The target is the sulfur relay protein TusB/DsrH from Pasteurellaceae.

Target sequence: MLYTLSKAQYDLNELTPILAQITENDALVLWQDGVLLAVKYPQLFTKISHLFILTNDIEARGLSPLFKSITLTEFVKITETFYPQVAL

Starting antibody Fv, numbered sequentially along each chain: VH: QVQLVQSGAEVKKPGSSVKVSCKASGYTFNNYAISWVRQAPGQGLEWMGRILISPGTVNYAQKFQGRVTITADKSTSTAYMELSSLRSEDTAVYYCARQPPFENTDDNEEYWGQGTTVTVSS VL: QSVLTQPPSASGTPGQRVTISCSGSSSLLDFYLFNWYQQLPGTAPKLLIYDNNKRPRGVPDRFSGSKSGTSASLAISGLQSEDEADYYCAAQPSNGTSEVFGGGIKLTVL

Computed backbone of the complex, before any changes:
Amino acid sequence: MLYTLSKAQYDLNELTPILAQITENDALVLWQDGVLLAVKYPQLFTKISHLFILTNDIEARGLSPLFKSITLTEFVKITETFYPQVAL
Amino acid sequence: QVQLVQSGAEVKKPGSSVKVSCKASGYTFNNYAISWVRQAPGQGLEWMGRILISPGTVNYAQKFQGRVTITADKSTSTAYMELSSLRSEDTAVYYCARQPPFENTDDNEEYWGQGTTVTVSS
Amino acid sequence: QSVLTQPPSASGTPGQRVTISCSGSSSLLDFYLFNWYQQLPGTAPKLLIYDNNKRPRGVPDRFSGSKSGTSASLAISGLQSEDEADYYCAAQPSNGTSEVFGGGIKLTVL
Repeated sequence: MLYTLSKAQYDLNELTPILAQITENDALVLWQDGVLLAVKYPQLFTKISHLFILTNDIEARGLSPLFKSITLTEFVKITETFYPQVAL
Repeated sequence: QVQLVQSGAEVKKPGSSVKVSCKASGYTFNNYAISWVRQAPGQGLEWMGRILISPGTVNYAQKFQGRVTITADKSTSTAYMELSSLRSEDTAVYYCARQPPFENTDDNEEYWGQGTTVTVSS
Repeated sequence: QSVLTQPPSASGTPGQRVTISCSGSSSLLDFYLFNWYQQLPGTAPKLLIYDNNKRPRGVPDRFSGSKSGTSASLAISGLQSEDEADYYCAAQPSNGTSEVFGGGIKLTVL
């Protein structure tokens, strides 16, 4: 399954249990404002094997990459391997 | 002068436990992960697990889940790996390694301890 | 069976270019990062290549890595006698939560 986070703010009491269900057969992509979560709350993502951050969104916000960053082309390839998508 | 110094060789009986220490120096301990890798005589490398020192998150290889415990003591800059219910197949050299950072840093070097020989015999 | 497969041995002569291969058996390896380790007899492994093709400080540029799909290669140009060692490929997910090693390959320099 492919999970995506696009917002800078989530209710952590709701988000944390959802992230805990992510397995090594799933992926999580942070994009748009969601890339800020990797800076604000890096501890949320330390157990997620397939964690990706969209490069364009990191660079647009002047952030240094904290985790593996990917291009939009690579993101499309991820959607072909991990499905269905769940936008969080 | 990053350095990882491991505890000395151990001889153990089947069914016992071993705890190997890995004392780190020359860098900010909290900023890096420590991984544990073993190598049986004449065999290849086998990943056992790793700890992110801050926030203390641990990941274990599925093969060792339930038998291995990885911890760290930030006040002494020391990581530990404890393997329980030892069998003759656990005879190996056990290494700790400082992984390249999970955070964005310019430090991309990896450093290994000298290894700790653990022999399990009846 | 092994997720990463390496031939058991390879050989070359001084000055040659040698390529060492590592074949992955799982499609999930498309999204993994490959590392390469050198191990001299009686010593701890040494990281040569990380994140598919990056060299740590102090590793000569005659060592280069590449990835193609679920497979990886290590190239050694200008082969030297001190390059005689065991070489391990390894792969890890993007967040580094695990690592899997290939079986290793013994490189002999004539």

All structures and binding changes here come from a computer model's assessment of each variant, not from measurements.

The first mutant, heavy-chain N104E, leaves computed binding about where it was. Neither asparagine nor glutamate at this CDR-H3 position keeps a steady contact with the target, so the added negative charge seems to have little to act on. The starting design remains the template, the best design so far and the basis for the next mutant.

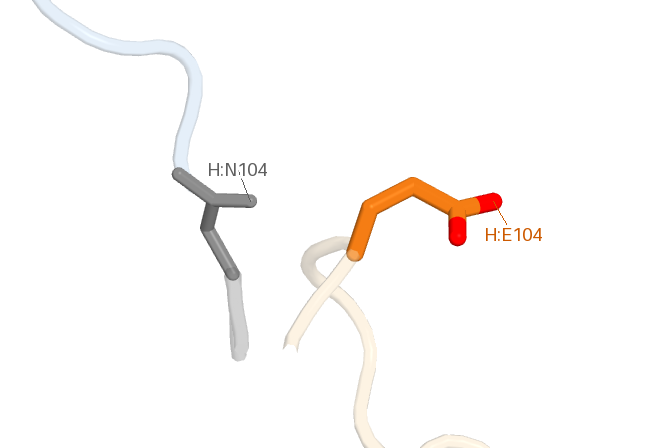
Heavy-chain N104E with the old binder laid onto the new pose, the old side chain in gray and the new in orange; target residues, otherwise blue, are too distant to be drawn. The close-ups each come from a single predicted structure, whose polar contacts are dashed; some don't hold up in repeat predictions, and the text doesn't count them.

Light-chain N95W, in CDR-L3, gives a predicted loss. The asparagine hydrogen-bonds to the backbone of the target's Phe45 and Ile48, pairs its own backbone with that of Ser49, and rests against Ser49 and Phe67. The tryptophan mutant cannot be placed reliably, so its contacts are unknown, though a bulky ring is unlikely to reproduce the bonds of a small amide.

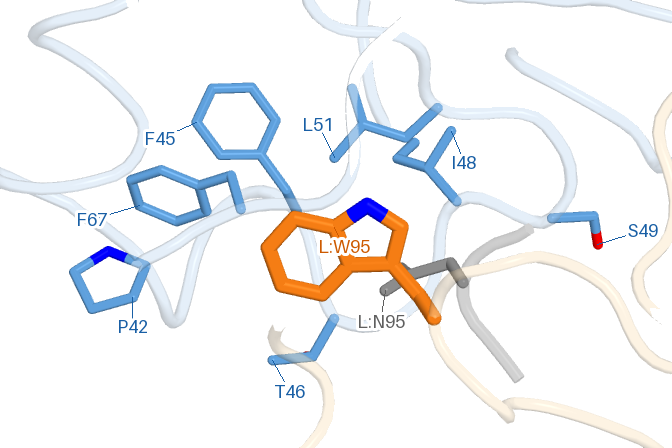
Light-chain N95W among target residues including Phe45, Ile48, Ser49 and Phe67.

Next door, light-chain S94Y produces a large predicted gain and becomes the template. Serine hydrogen-bonds to the backbone of the target's Leu51 and touches Phe52 and Lys68. Tyrosine gives up that bond but lies across the target's Phe52, Lys68, Ser69 and Ile70, forms a backbone-to-backbone bond with Lys68, and hydrogen-bonds to Glu74. Light-chain Asp51 also picks up packing and a salt bridge with target Lys68. The likely advantage is a ring that covers more surface while carrying a hydroxyl out to an acidic partner.

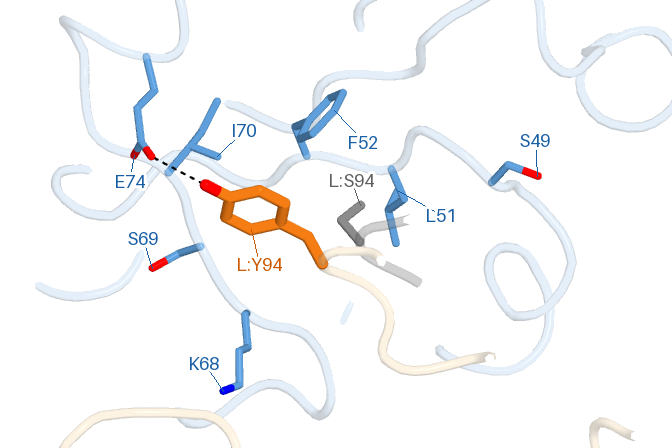
Light-chain S94Y with the target's Leu51, Phe52, Lys68, Ile70 and Glu74.

With light-chain F31R, in CDR-L1, computed binding goes down. Phenylalanine sits on a mostly nonpolar patch formed by the target's Phe52, Ile78, Thr81 and Phe82. Arginine keeps Thr81 and Phe82 but leaves the others for target Asn25, bonding to its backbone. Contacts shift elsewhere too: light-chain Tyr32 gains a hydrogen bond to target Glu24, for example, while light-chain Tyr94 loses its bond to Glu74. The new polar contacts apparently do not repay the lost packing.

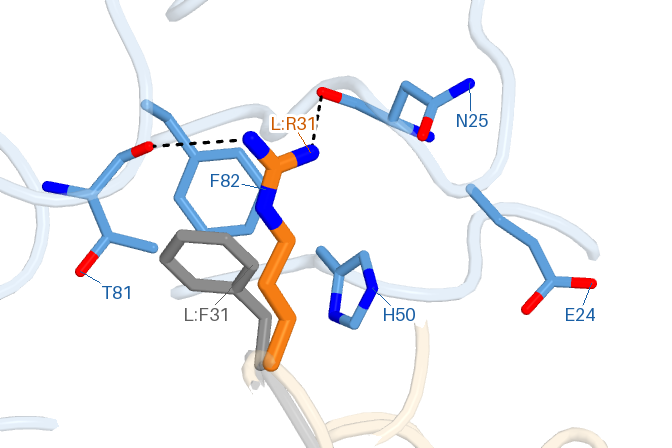
Light-chain F31R, with the old binder laid onto the new pose, near the target's Glu24, Asn25, Thr81 and Phe82.

Light-chain N95L brings a large predicted loss. Leucine preserves the asparagine's packing against the target's Leu51 and Phe67 and adds Thr46, but its side chain cannot hydrogen-bond to the backbone of Ile48. The bond from light-chain Tyr94 to target Glu74 also disappears. Since leucine and asparagine are broadly similar in shape, the result suggests that the amide's chemistry matters more than filling the space.

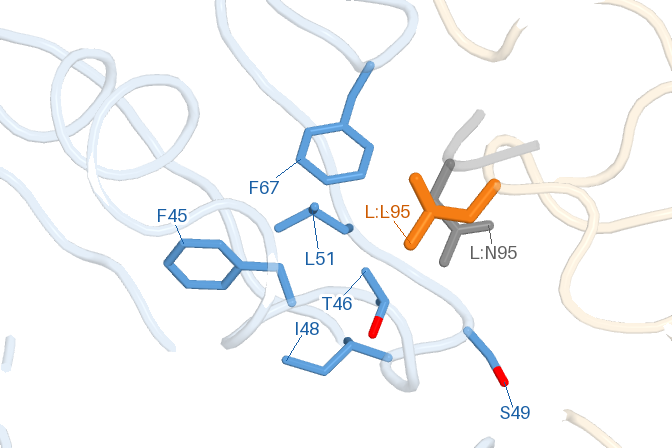
Light-chain N95L beside the target's Thr46, Ile48, Leu51 and Phe67.

Computed binding goes up with light-chain D30E, and this CDR-L1 substitution joins S94Y in the template. The side chain keeps its charge and grows by one methylene group. Neither version is in steady contact with the target, so the contacts do not explain the gain.

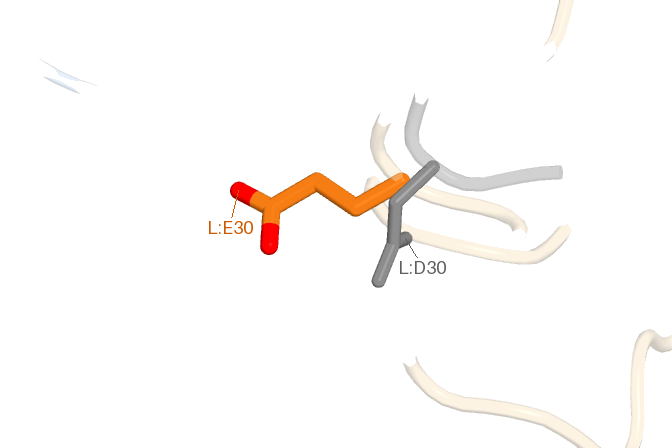
Light-chain D30E, with no target residue near enough to be drawn.

The light-chain Y94N mutant shows a predicted loss. In the template, tyrosine lies against the target's Phe52 and Ile70 and hydrogen-bonds to Glu74. Asparagine behaves more like the original serine, touching Phe52 and bonding to the backbone of target Leu51. Both small polar residues rank below tyrosine, which supports the idea that this position benefits from the ring's reach and breadth.

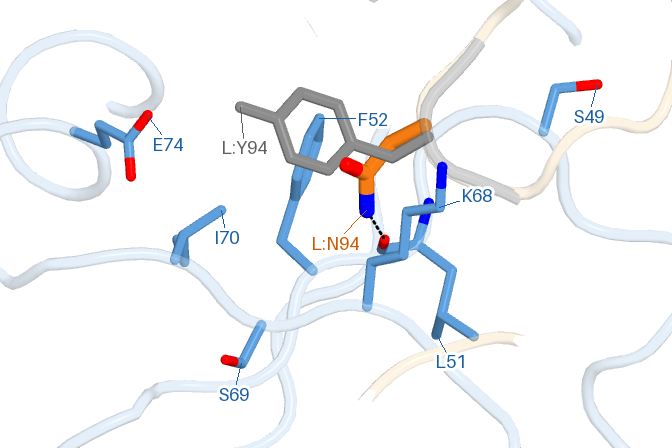
Light-chain Y94N with the target's Leu51, Phe52, Ile70 and Glu74.

In CDR-H2, heavy-chain P55F yields a predicted gain and is carried forward. Proline touches the target's Gln43 and Thr46, and phenylalanine keeps both while extending to Pro42 and Leu66. A backbone-to-backbone hydrogen bond also appears between heavy-chain Glu103 and target Leu66. The larger ring probably helps by covering nonpolar surface that proline cannot reach, although removing proline's constraint on the loop could also contribute.

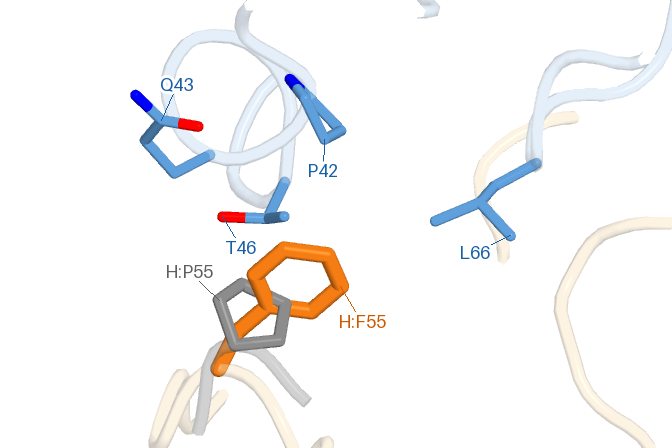
Heavy-chain P55F alongside the target's Pro42, Gln43, Thr46 and Leu66.

Heavy-chain L52F, in the same loop, sends computed binding down. Leucine and phenylalanine each lean on the target's Thr46 alone, so the contacts offer no clear cause. One possibility is that the rigid ring is harder to accommodate and finds no new partner to make up for it.

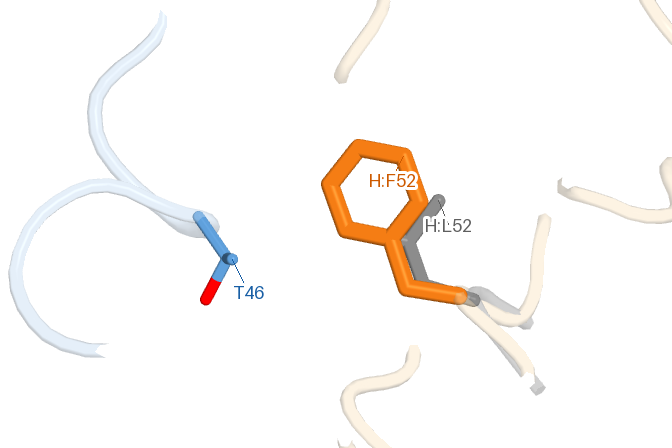
Heavy-chain L52F next to the target's Thr46.

For light-chain L33D, in CDR-L1, the result is a predicted loss. Leucine packs against the target's Lys68, and aspartate replaces that packing with a salt bridge. Elsewhere, heavy-chain Glu103 loses its backbone bond to target Leu66, light-chain Tyr94 its bond to Glu74, and light-chain Asn95 its contact with Leu51. The lysine already pairs with light-chain Asp51, so another acid may be worth less than a nonpolar neighbor for its long hydrocarbon stem.

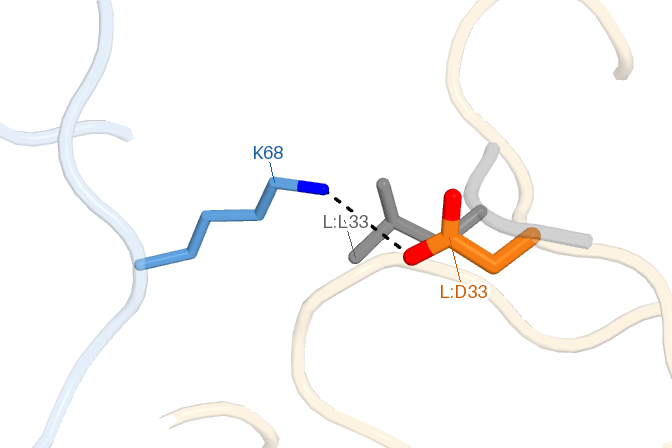
Light-chain L33D next to the target's Lys68.

Light-chain T97I, in CDR-L3, lowers computed binding sharply. Threonine touches the target's Lys47 and Ser49 and hydrogen-bonds to Ser49, whereas isoleucine retains only the Ser49 packing. Light-chain Asn95 also loses its backbone bond to that serine, and heavy-chain Glu103 trades its bond with target Leu66 for one to the backbone of Ser69. Threonine and isoleucine both branch at the beta carbon, so the missing hydroxyl is a likely cause, perhaps compounded by the extra bulk.

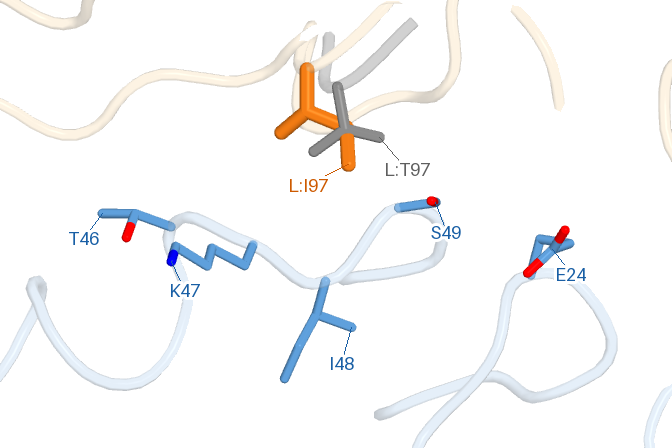
Light-chain T97I near the target's Thr46, Lys47, Ile48 and Ser49.

A large predicted loss follows light-chain N95D. Asparagine's bonds to the backbone of the target's Phe45, Ile48 and Ser49 all vanish, leaving aspartate against Phe67 alone. Light-chain Thr97 loses its bond to target Ser49, and heavy-chain Phe55 and Glu103 let go of Thr46 and Leu66, respectively. Aspartate has nearly the shape of asparagine, but its charged side chain cannot donate a hydrogen bond to a backbone carbonyl. Together with the leucine and tryptophan mutants, this points to a need for a compact, neutral donor.

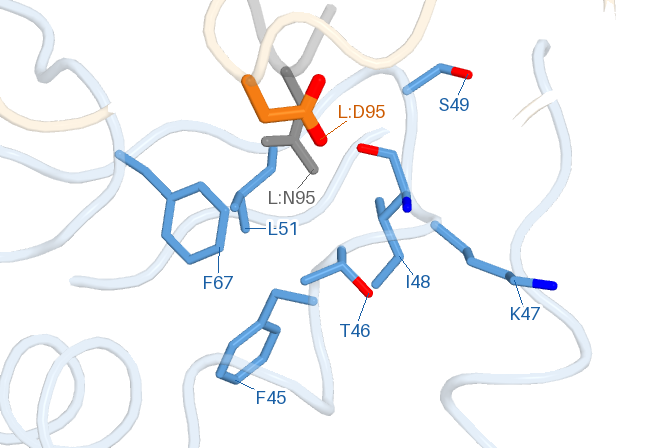
Light-chain N95D among the target's Phe45, Ile48, Ser49, Leu51 and Phe67.

Light-chain L29F makes no appreciable difference to computed binding. This CDR-L1 position has no lasting contact with the target as either leucine or phenylalanine, so the added ring appears to go unused. The template keeps leucine.

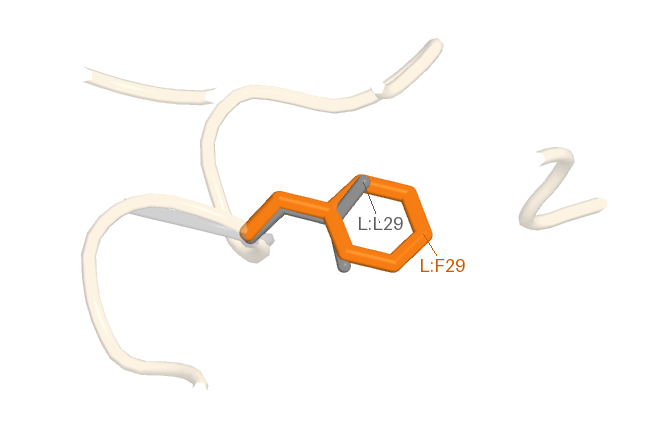
Light-chain L29F, with no target residue within drawing distance.

Computed binding holds roughly steady with heavy-chain F102R, in CDR-H3, and the template is unchanged. Phenylalanine contacts the target's Leu66 and Phe67, while arginine reaches only Phe67. Heavy-chain Glu103 loses its backbone bond to Leu66, and light-chain Asp51 gains packing against target Lys68. These shifts may offset each other, or the lost contacts may contribute little.

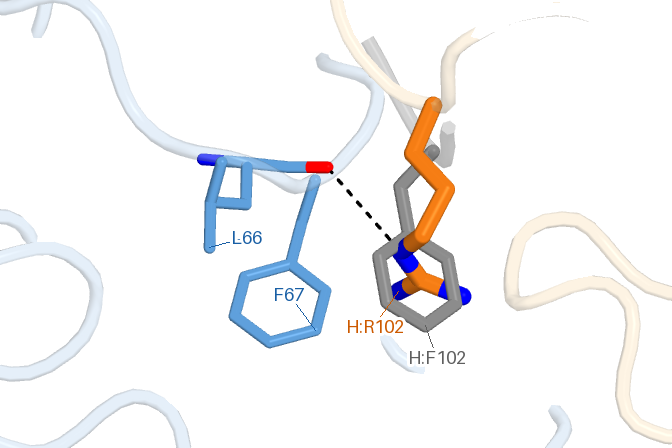
Heavy-chain F102R beside the target's Leu66 and Phe67.

Light-chain F31Q comes out as a predicted loss. In this template, phenylalanine spans the target's Phe52, Lys77, Ile78, Thr81 and Phe82. Glutamine still touches Ile78, Thr81 and Phe82, and it adds hydrogen bonds to Thr81 and the backbone of Lys77. As with arginine, polar bonds seem a poor exchange for nonpolar coverage here, plausibly because a polar group must shed water to make them.

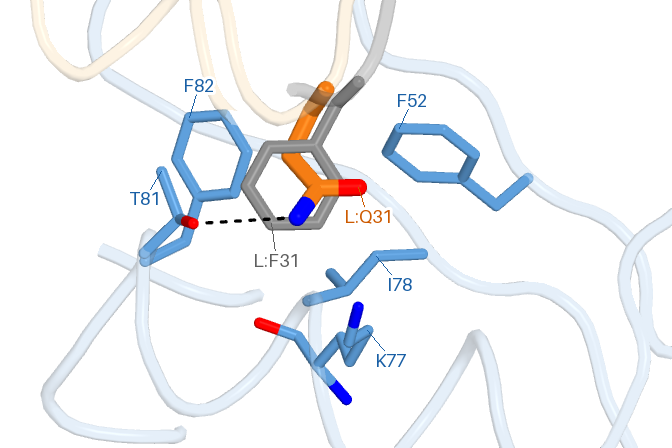
Light-chain F31Q with the target's Phe52, Lys77, Ile78, Thr81 and Phe82.

Also in CDR-L1, light-chain L28W takes computed binding down. Leucine rests on the target's Phe82, and tryptophan touches Thr81 as well. Over in CDR-L3, however, light-chain Asn95 loses its backbone bond to target Ser49. The large ring may nudge the antibody enough to disturb a more valuable contact than the one it adds.

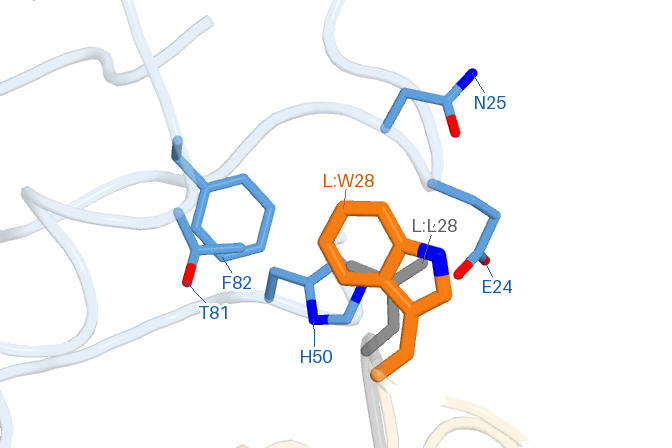
Light-chain L28W near the target's Asn25, His50, Thr81 and Phe82.

The CDR-L2 substitution, light-chain D51W, leads to a predicted loss. Aspartate forms a salt bridge with the target's Lys68, while tryptophan finds no stable partner on the target. The simplest reading is that a useful charge pair is removed and nothing takes its place.

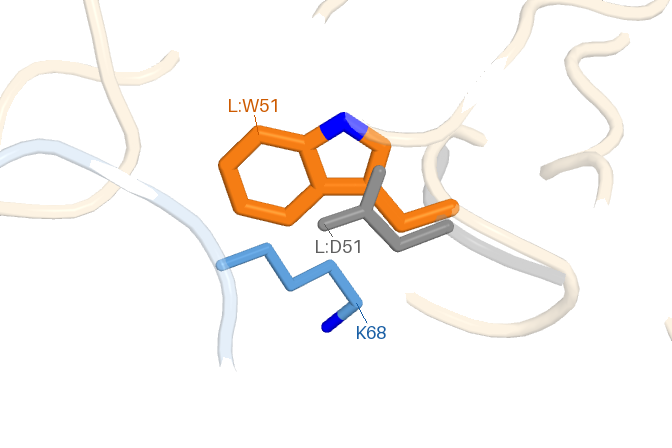
Light-chain D51W with the target's Lys68.

With light-chain F31M, computed binding is essentially unchanged, and the template keeps phenylalanine. Methionine loses the ring's contact with the target's Phe52 but still covers Lys77, Ile78, Thr81 and Phe82. Set beside the arginine and glutamine mutants, this suggests that the patch needs a sizable nonpolar side chain, though not necessarily an aromatic one.

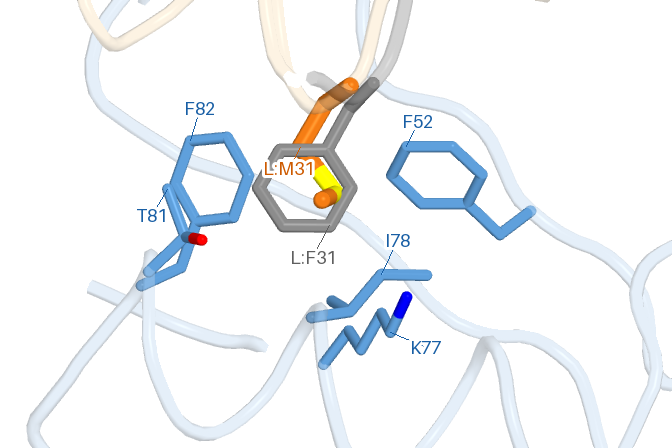
Light-chain F31M alongside the target's Phe52, Lys77, Ile78, Thr81 and Phe82.

The best design in the series combines light-chain S94Y and D30E with heavy-chain P55F. It shows a large predicted gain over the start, and its interface is modelled with confidence.

Final sequence: VH: QVQLVQSGAEVKKPGSSVKVSCKASGYTFNNYAISWVRQAPGQGLEWMGRILISFGTVNYAQKFQGRVTITADKSTSTAYMELSSLRSEDTAVYYCARQPPFENTDDNEEYWGQGTTVTVSS VL: QSVLTQPPSASGTPGQRVTISCSGSSSLLEFYLFNWYQQLPGTAPKLLIYDNNKRPRGVPDRFSGSKSGTSASLAISGLQSEDEADYYCAAQPYNGTSEVFGGGIKLTVL

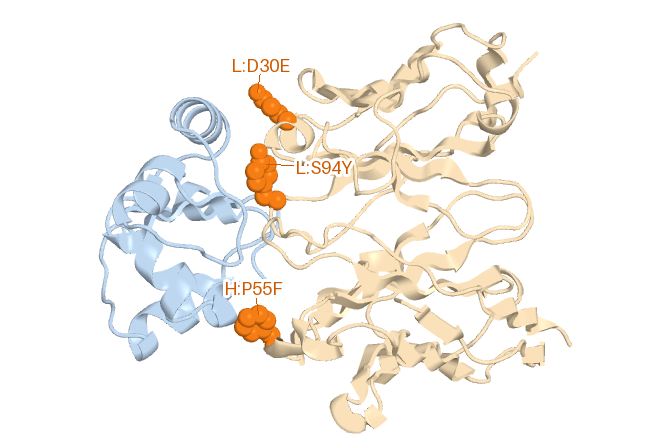
The whole final complex, with the target in pale blue, the binder in pale orange and the side chains that differ from the start as orange spheres.

Against this target, the predictions put the most weight on CDR-L3. They favor asparagine at light-chain 95, where a small neutral amide can bond to the backbone of the target's Phe45 and Ile48, and threonine at light-chain 97, with a hydroxyl for target Ser49. At light-chain 94 they favor tyrosine, which is long enough to cover the target's Phe52 and Ile70 and reach Glu74.

Around that loop, the predictions mostly reward nonpolar coverage: phenylalanine or methionine at light-chain 31 for the patch around target Ile78 and Phe82, and phenylalanine at heavy-chain 55 for target Pro42 and Leu66. The target's Lys68 is best served by aspartate at light-chain 51 and leucine at light-chain 33. Glutamate is preferred at light-chain 30 for no visible reason, while light-chain 29 and heavy-chain 102 and 104 tolerate the substitutions tried.

The changes to avoid, by these predictions, are those that remove the hydrogen-bonding groups of light-chain Asn95 or Thr97, shrink light-chain Tyr94, make light-chain 31 polar or 33 acidic, or break the salt bridge from light-chain Asp51. Larger rings are not favored everywhere, either: leucine ranks above phenylalanine at heavy-chain 52 and above tryptophan at light-chain 28.